# Fitting a nanobody to a carboxypeptidase regulatory-like domain

How does one binder satisfy acidic side chains, exposed hydrophobic groups and open backbone, all on the same patch of strands and loops? Hydrophobic groups benefit from being covered, while polar groups need partners to replace the water they lose. That is the problem posed by our target, a carboxypeptidase regulatory-like domain-containing protein from Alphaproteobacteria.

Target: MSKADPAVRRQIEALIAVEIAAYPVGDRAGRMTVEAFKANLREPRPVTVNFSGGITQKCWSVTRGDGCYRVIYLPSAGYFSLCVESDFGPLDIGVHGDAIGCYASV

Starting nanobody, 118 residues: QVQLVESGGGLVQPGGSLRLSCAASGFSVGKHGMIWVRQAPGKGPEWIAYIGGDGLYYRDDSTKGRFTISRDNAKNTLYLQMTSLKPEDTALYYCARARKYGDTGKYRGPGTQVTVSS

Computed backbone of the complex, before any changes:
Amino acid sequence: MSKADPAVRRQIEALIAVEIAAYPVGDRAGRMTVEAFKANLREPRPVTVNFSGGITQKCWSVTRGDGCYRVIYLPSAGYFSLCVESDFGPLDIGVHGDAIGCYASV
Amino acid sequence: QVQLVESGGGLVQPGGSLRLSCAASGFSVGKHGMIWVRQAPGKGPEWIAYIGGDGLYYRDDSTKGRFTISRDNAKNTLYLQMTSLKPEDTALYYCARARKYGDTGKYRGPGTQVTVSS
């Protein structure tokens, strides 16, 4: 187990649970989106993410690698972001928001 | 085997333009996410532009109006058109293919140097 803050992990899991519970599932598209997201959800794990300006920050990965995309949580900002995997590590590509929204944007 | 080779870098005056090329082999650039990344001395890697296999693309906000990613699938080549160059754009520019989960290969080139100086 890393020295990562277990309280941050629980906070991330709580945010995601609230988001899932509130997600509109009144139609088939909404239900399919939530089901796909839940299938890709993983225990939050620390990861270093590359941002513009040559800046790196410690974030938390919340999905398994789905193709080349991954959803991360940025504690300093309090929101989720979409990343692209690369030989340089994960790259934040400027898609920010809630976890399901980031996941579904691709 | 995947190979990426960047070219088109060089010394250019502020306000100038350059077109970087990335020749790809071992895969089709049109079927994969492709990335331009730069790294200045003493800084971490900075993504500049991304173009997905699905046709979606994203650019870093600070360079949005100046840098354009594109590709020519017939030549299997990725491009970065840079305009209005500034000294802070000086860096080693890398072409990369997005890495899928479980990939063990190397999906970046050696880079091409861009130097913007009077």

Structures and binding changes alike come from a computational model, not from measurement. Numbering runs sequentially along each chain, with no antibody scheme. Each variant is compared with the parent, the best design so far.

## R99K

Problem: Would you expect R99K, in CDR3, to loosen this binder's hold on the target?

Solution: No, it is predicted to tighten it, and this variant becomes the parent. Like arginine, lysine forms a salt bridge with target D87, lies along E85 and S86, and hydrogen-bonds backbone to backbone with E85. Nearby, binder Y101 trades a backbone bond with target G67 for contact with R70 and E85. The smaller cation may let the loop settle better.

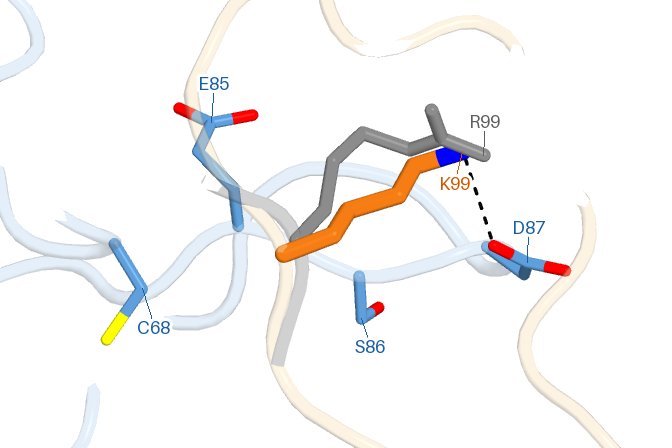
R99K beside target C68, E85, S86 and D87, with the old side chain gray, the new one orange and target residues blue. Throughout, dashed lines are the polar contacts of just the one model drawn; only those that persist from model to model count as bonds in the text.

## G52D

Problem: Give me a call on G52D, in CDR2: keep, cut, or indifferent?

Solution: Indifferent; predicted binding is about flat, and the parent stays. Glycine only grazes target Y69, and aspartate does no more.

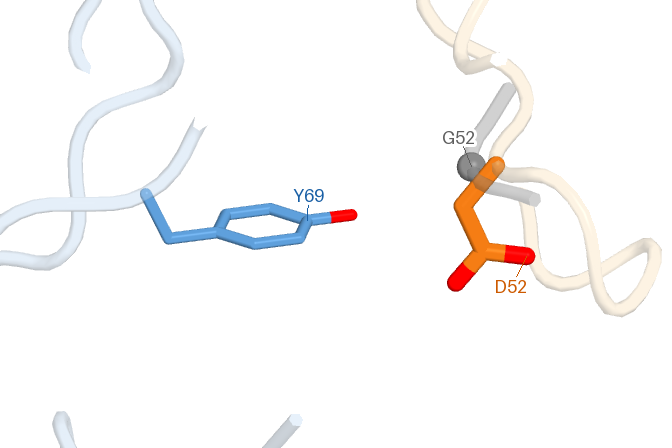
G52D beside target Y69.

## Y58D

Problem: Does Y58D, in CDR2, weaken or strengthen binding?

Solution: It greatly weakens predicted binding. The tyrosine rests against target I93 and V95, and a short carboxylate is probably a poor cover for these hydrophobic residues. The variant cannot be placed reliably, so its contacts are unknown.

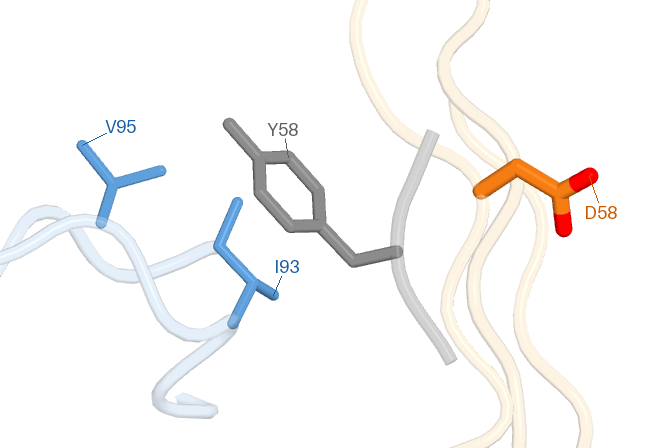
Y58D beside target I93 and V95.

## Y50L and A98G

Problem: Would you expect Y50L in CDR2, with A98G in CDR3, to loosen the hold?

Solution: Yes, the modelled hold loosens sharply, leaving no trustworthy bound structure. In the parent, Y50 hydrogen-bonds to target Y69 and touches V84 and I93, while binder A98 meets target C68. The swaps remove both a hydrogen-bonding ring and a contacting methyl group, so we cannot apportion the blame.

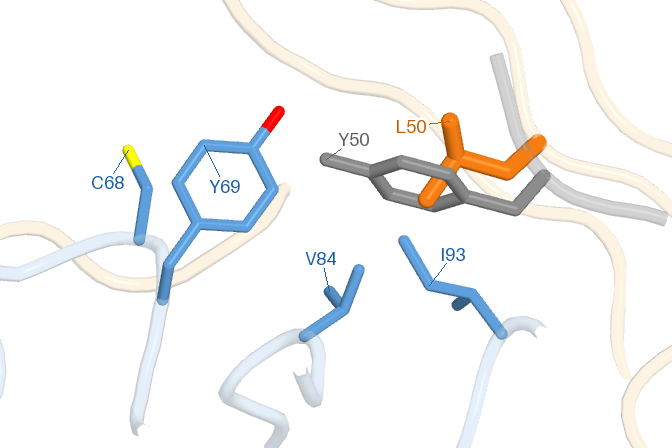
Y50L beside target C68, Y69, V84 and I93.

## L56R and Y101I

Problem: Your call on L56R in CDR2, with Y101I in CDR3: keep, cut, or indifferent?

Solution: Indifferent; computed binding hardly moves, and neither swap is retained. Binder L56 skims target S105 and V106, whereas arginine hydrogen-bonds to the S105 backbone. Isoleucine preserves the tyrosine's contacts with target R70 and E85. Both swaps could be neutral, or they could cancel.

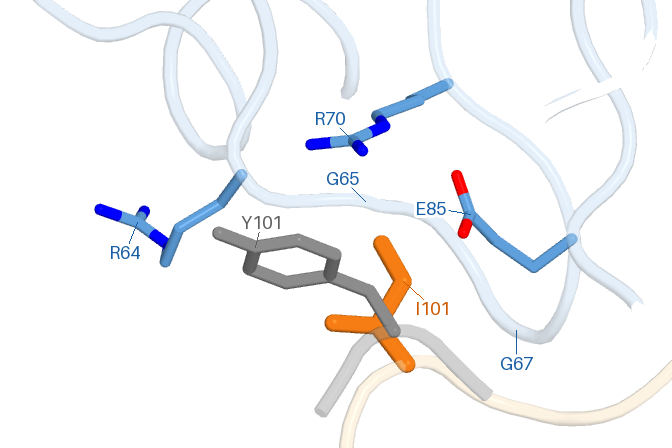
Y101I beside target R64, G65, G67, R70 and E85.

## G52F and A98M

Problem: Do G52F in CDR2 and A98M in CDR3 together weaken or strengthen binding?

Solution: They severely weaken predicted binding, and no dependable complex emerges. The parent's glycine sits at the edge of target Y69, and its alanine against target C68. Bulkier side chains plausibly crowd one spot or both.

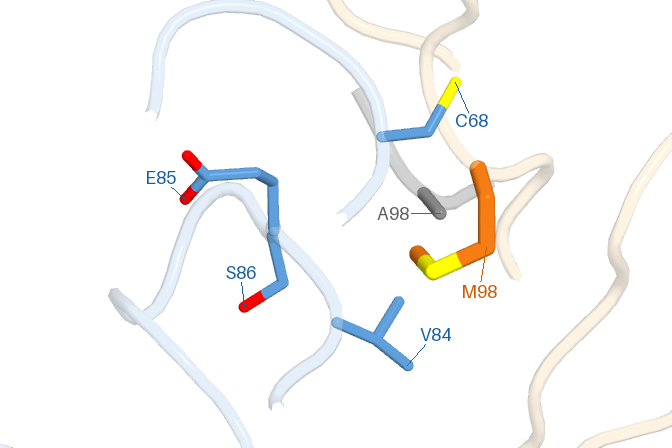
A98M beside target C68, V84, E85 and S86.

## Y101L

Problem: Would you expect Y101L, in CDR3, to loosen the hold?

Solution: Yes, the predicted hold is far looser. Leucine gives up the tyrosine's contacts with target R70 and E85 and merely brushes G67. Binder W47 also loses target L91, suggesting that the disturbance spreads beyond the loop.

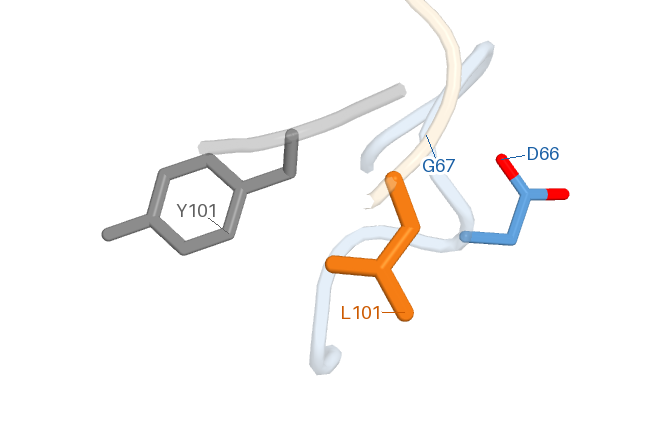
Y101L beside target D66 and G67, with the old binder laid onto the new pose.

## A96K

Problem: Keep, cut, or indifferent for A96K, at the base of CDR3?

Solution: Cut; modelled binding is much worse, with no reliable placement. Alanine lies against target F88, a ring that several binder framework residues also touch. A long, charged lysine probably finds neither room nor a polar partner there.

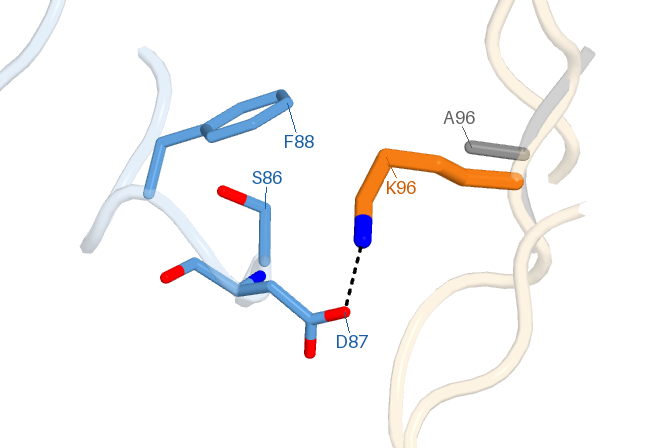
A96K beside target S86, D87 and F88.

## Y58M

Problem: Does Y58M, in CDR2, weaken or strengthen binding?

Solution: Neither; predicted binding is roughly steady, so the parent stands. Methionine covers target I93 and V95 as tyrosine does, and also reaches G94. Set beside the aspartate result, this suggests that nonpolar surface matters here more than an aromatic ring.

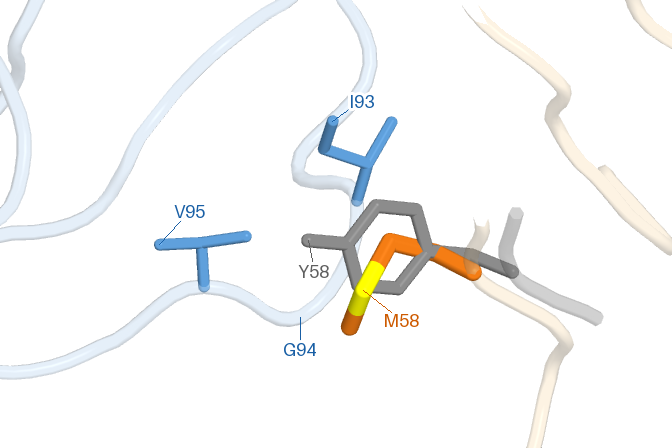
Y58M beside target I93, G94 and V95.

## I35Q and K100Y

Problem: Would you expect I35Q in CDR1, with K100Y in CDR3, to loosen the hold?

Solution: Yes, the computed hold loosens greatly, and the bound arrangement is uncertain. In the parent, I35 contacts target L91, and K100 contacts target G67. An amide may suit the leucine poorly, or a ring may crowd the target loop; this variant cannot separate the two.

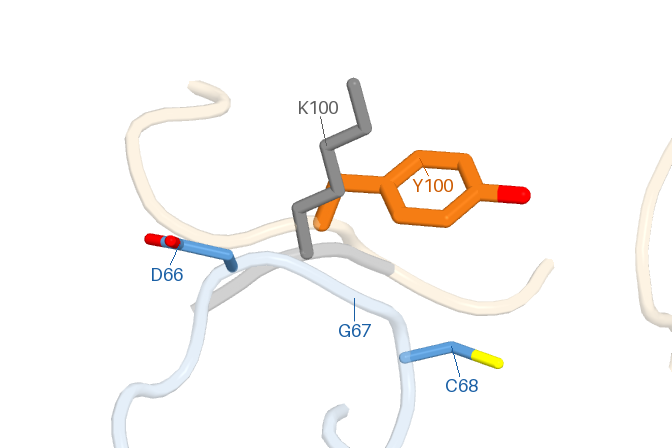
K100Y beside target D66, G67 and C68.

## G52E

Problem: Give me a call on G52E, in CDR2: keep, cut, or indifferent?

Solution: Cut; predicted binding falls steeply, with no credible complex to inspect. Glycine and aspartate both fit at the fringe of target Y69. Since glutamate shares aspartate's charge, its extra length is the likelier trouble.

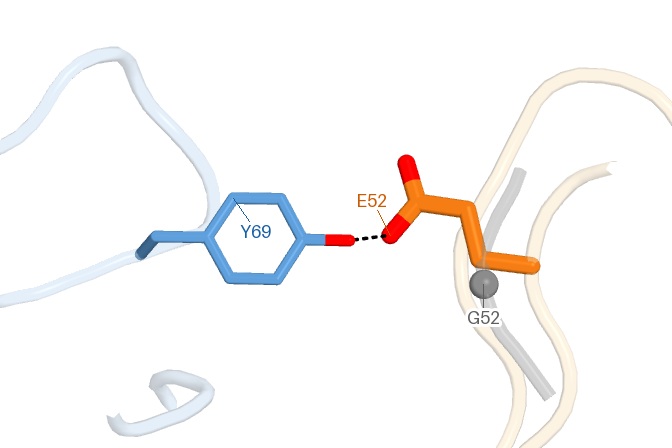
G52E beside target Y69.

## D54Y and Y101K

Problem: Do D54Y in CDR2 and Y101K in CDR3 weaken or strengthen binding?

Solution: Together they weaken it in the model. The new tyrosine leans on target Y69 and V106, which aspartate scarcely reaches, but lysine loses the contacts with target R70 and E85. Binder Y57 also takes over target I93 and V95 from binder Y58. With several contacts shifting, neither swap can be singled out.

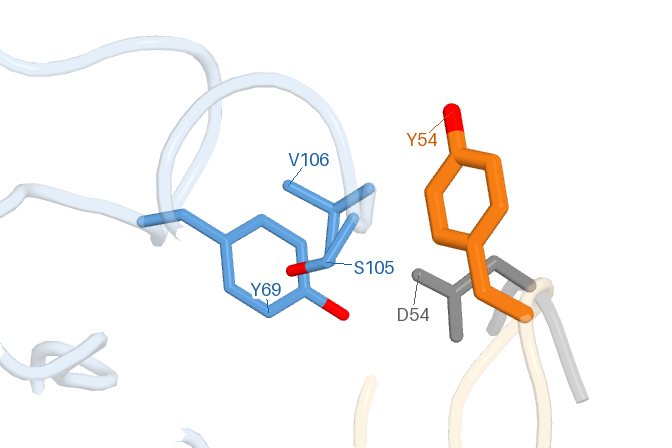
D54Y beside target Y69, S105 and V106.

## K106Y

Problem: Would you expect K106Y, in CDR3, to loosen the hold?

Solution: Yes, it is predicted to loosen. Both side chains make only glancing contact with target D87, so the contacts do not explain the loss. Lysine's longer-range attraction to that acid may be what goes missing.

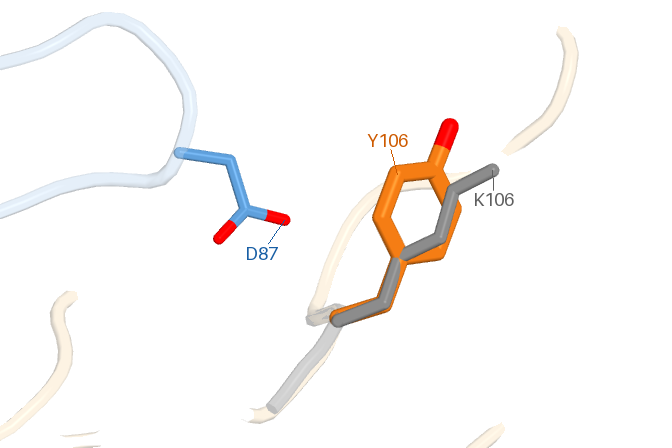
K106Y beside target D87.

## Y50N

Problem: What is your call on Y50N, in CDR2: keep, cut, or indifferent?

Solution: Keep; predicted binding improves, and this variant becomes the parent. Asparagine retains the hydrogen bond to target Y69 while shedding the ring's packing against Y69, V84 and I93. Binder I35 now reaches target V84, binder P45 meets target N50, and binder G44 bonds backbone to backbone with target G54. In exchange, binder Y58 leaves target I93 and V95, and binder D60 loses its hydrogen bond to target S52. A smaller polar residue apparently lets the nanobody reseat itself.

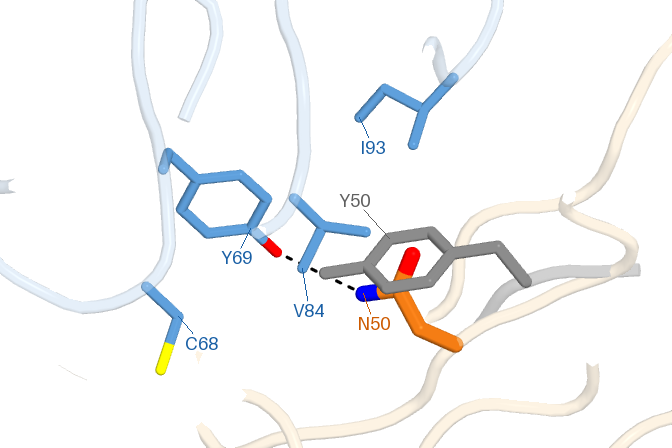
Y50N beside target C68, Y69, V84 and I93.

## Y107P

Problem: Does Y107P, in CDR3, weaken or strengthen binding?

Solution: It weakens computed binding drastically. The backbone of binder Y107 hydrogen-bonds to target D87, whereas proline makes no lasting target contact. Proline lacks an amide hydrogen and restricts the backbone, either of which could explain this. A contact gained between binder A96 and target F88 does not compensate.

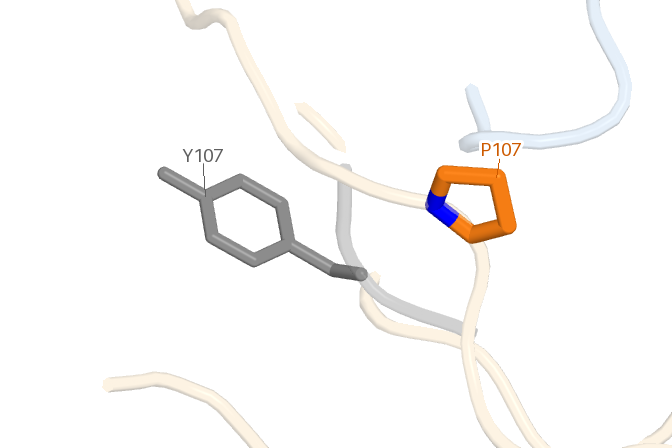
Y107P with the old binder laid onto the new pose and no target residue near enough to draw.

## K106F

Problem: Would you expect K106F, in CDR3, to loosen the hold?

Solution: Yes, the modelled hold loosens. Phenylalanine makes fuller contact with target D87 than lysine does, but binder R108 loses its contact with that acid. Both aromatic swaps at this position fare worse, consistent with a preference for positive charge.

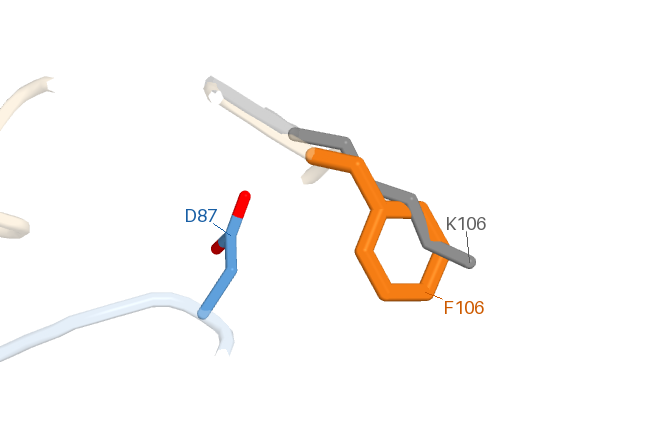
K106F beside target D87.

## N50Y and Y101I

Problem: Keep, cut, or indifferent for N50Y in CDR2, with Y101I in CDR3?

Solution: Cut; predicted binding is far worse. The restored tyrosine regains target V84 and I93, while binder I35, G44 and P45 lose the contacts that came with asparagine. Isoleucine keeps target G65 and adds R70, E85 and a backbone bond to G67, so added contacts are no guarantee of improvement. Undoing Y50N probably contributes, but isoleucine's share is unresolved.

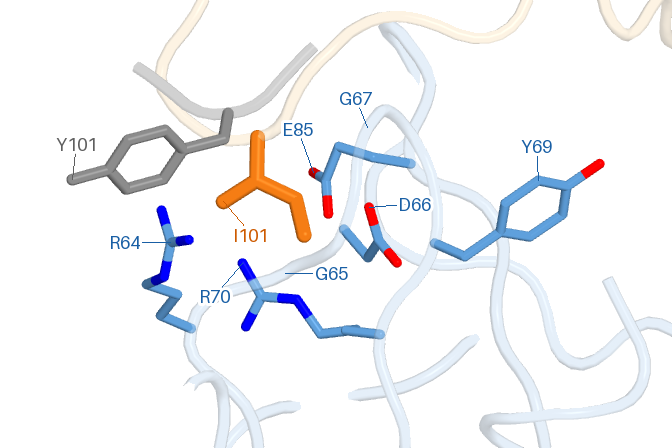
Y101I beside target R64, G65, D66, G67, Y69, R70 and E85.

## N50H and G52D

Problem: Do N50H and G52D, both in CDR2, weaken or strengthen binding?

Solution: They strengthen predicted binding, and both are carried forward. Histidine keeps the hydrogen bond to target Y69 and adds contact with I93. Aspartate touches and hydrogen-bonds to Y69, where the parent's glycine has no stable contact. Meanwhile binder D54 lets go of that tyrosine, and binder E46 trades a hydrogen bond with target S52 for contact with G53. G52D alone is neutral in an earlier parent, so its value may depend on its neighbours, or histidine may supply the gain.

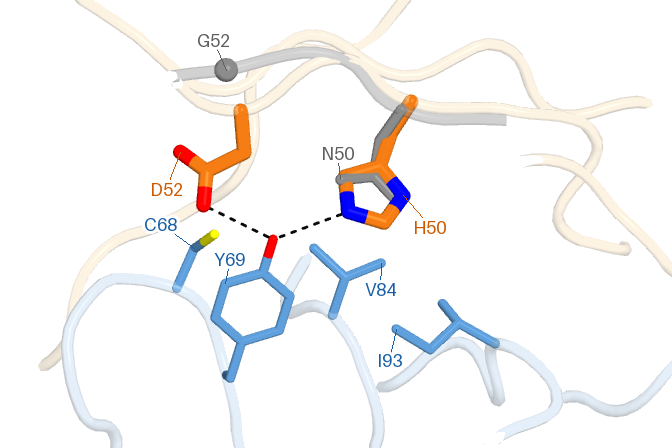
N50H and G52D beside target C68, Y69, V84 and I93.

## The resulting design

The best design overall carries Y50H, G52D and R99K relative to the start. Its predicted binding is far better, and its interface is modelled with confidence.

Final nanobody: QVQLVESGGGLVQPGGSLRLSCAASGFSVGKHGMIWVRQAPGKGPEWIAHIDGDGLYYRDDSTKGRFTISRDNAKNTLYLQMTSLKPEDTALYYCARAKKYGDTGKYRGPGTQVTVSS

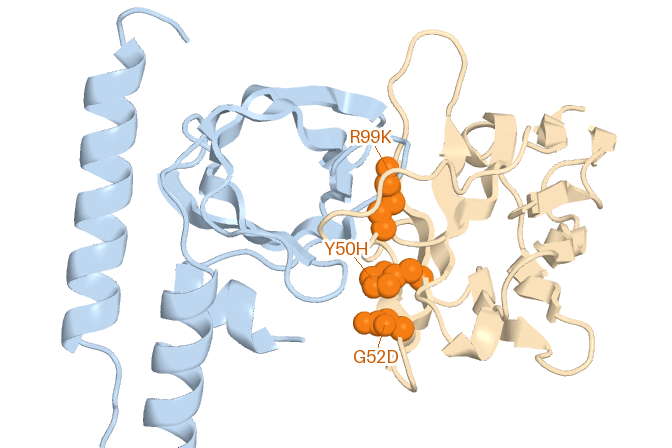
The whole final complex, with the target pale blue, the binder pale orange and side chains that differ from the start as orange spheres.

## What does this target want from a binder?

The predictions favor hydrophobic cover, much of it from the framework. Binder V37, P45 and Y94 gather around target F88, while binder I35 and W47 together cover target V84, L91 and I93. Binder G44 and E46 add hydrogen bonds to the target backbone at G54 and G53.

At target Y69, they favor compact hydrogen-bonding partners. Asparagine outperforms tyrosine at binder position 50, and histidine paired with aspartate at 52 does better still.

Around target E85 and D87, they favor positive charge and available backbone: lysine at binder positions 99 and 106, arginine at 108, and a residue at 107 that preserves the backbone hydrogen bond. Tyrosine remains the best-supported choice at 101, against the target loop from R64 to G67, and alanine the safest at 96 and 98.

The predictions argue against glutamate at binder position 52, aspartate at 58, lysine at 96, leucine at 101, aromatic rings at 106 and proline at 107. Glutamine at 35, tyrosine at 100 and the replacements at 98 also warrant caution, although each appears only alongside another swap.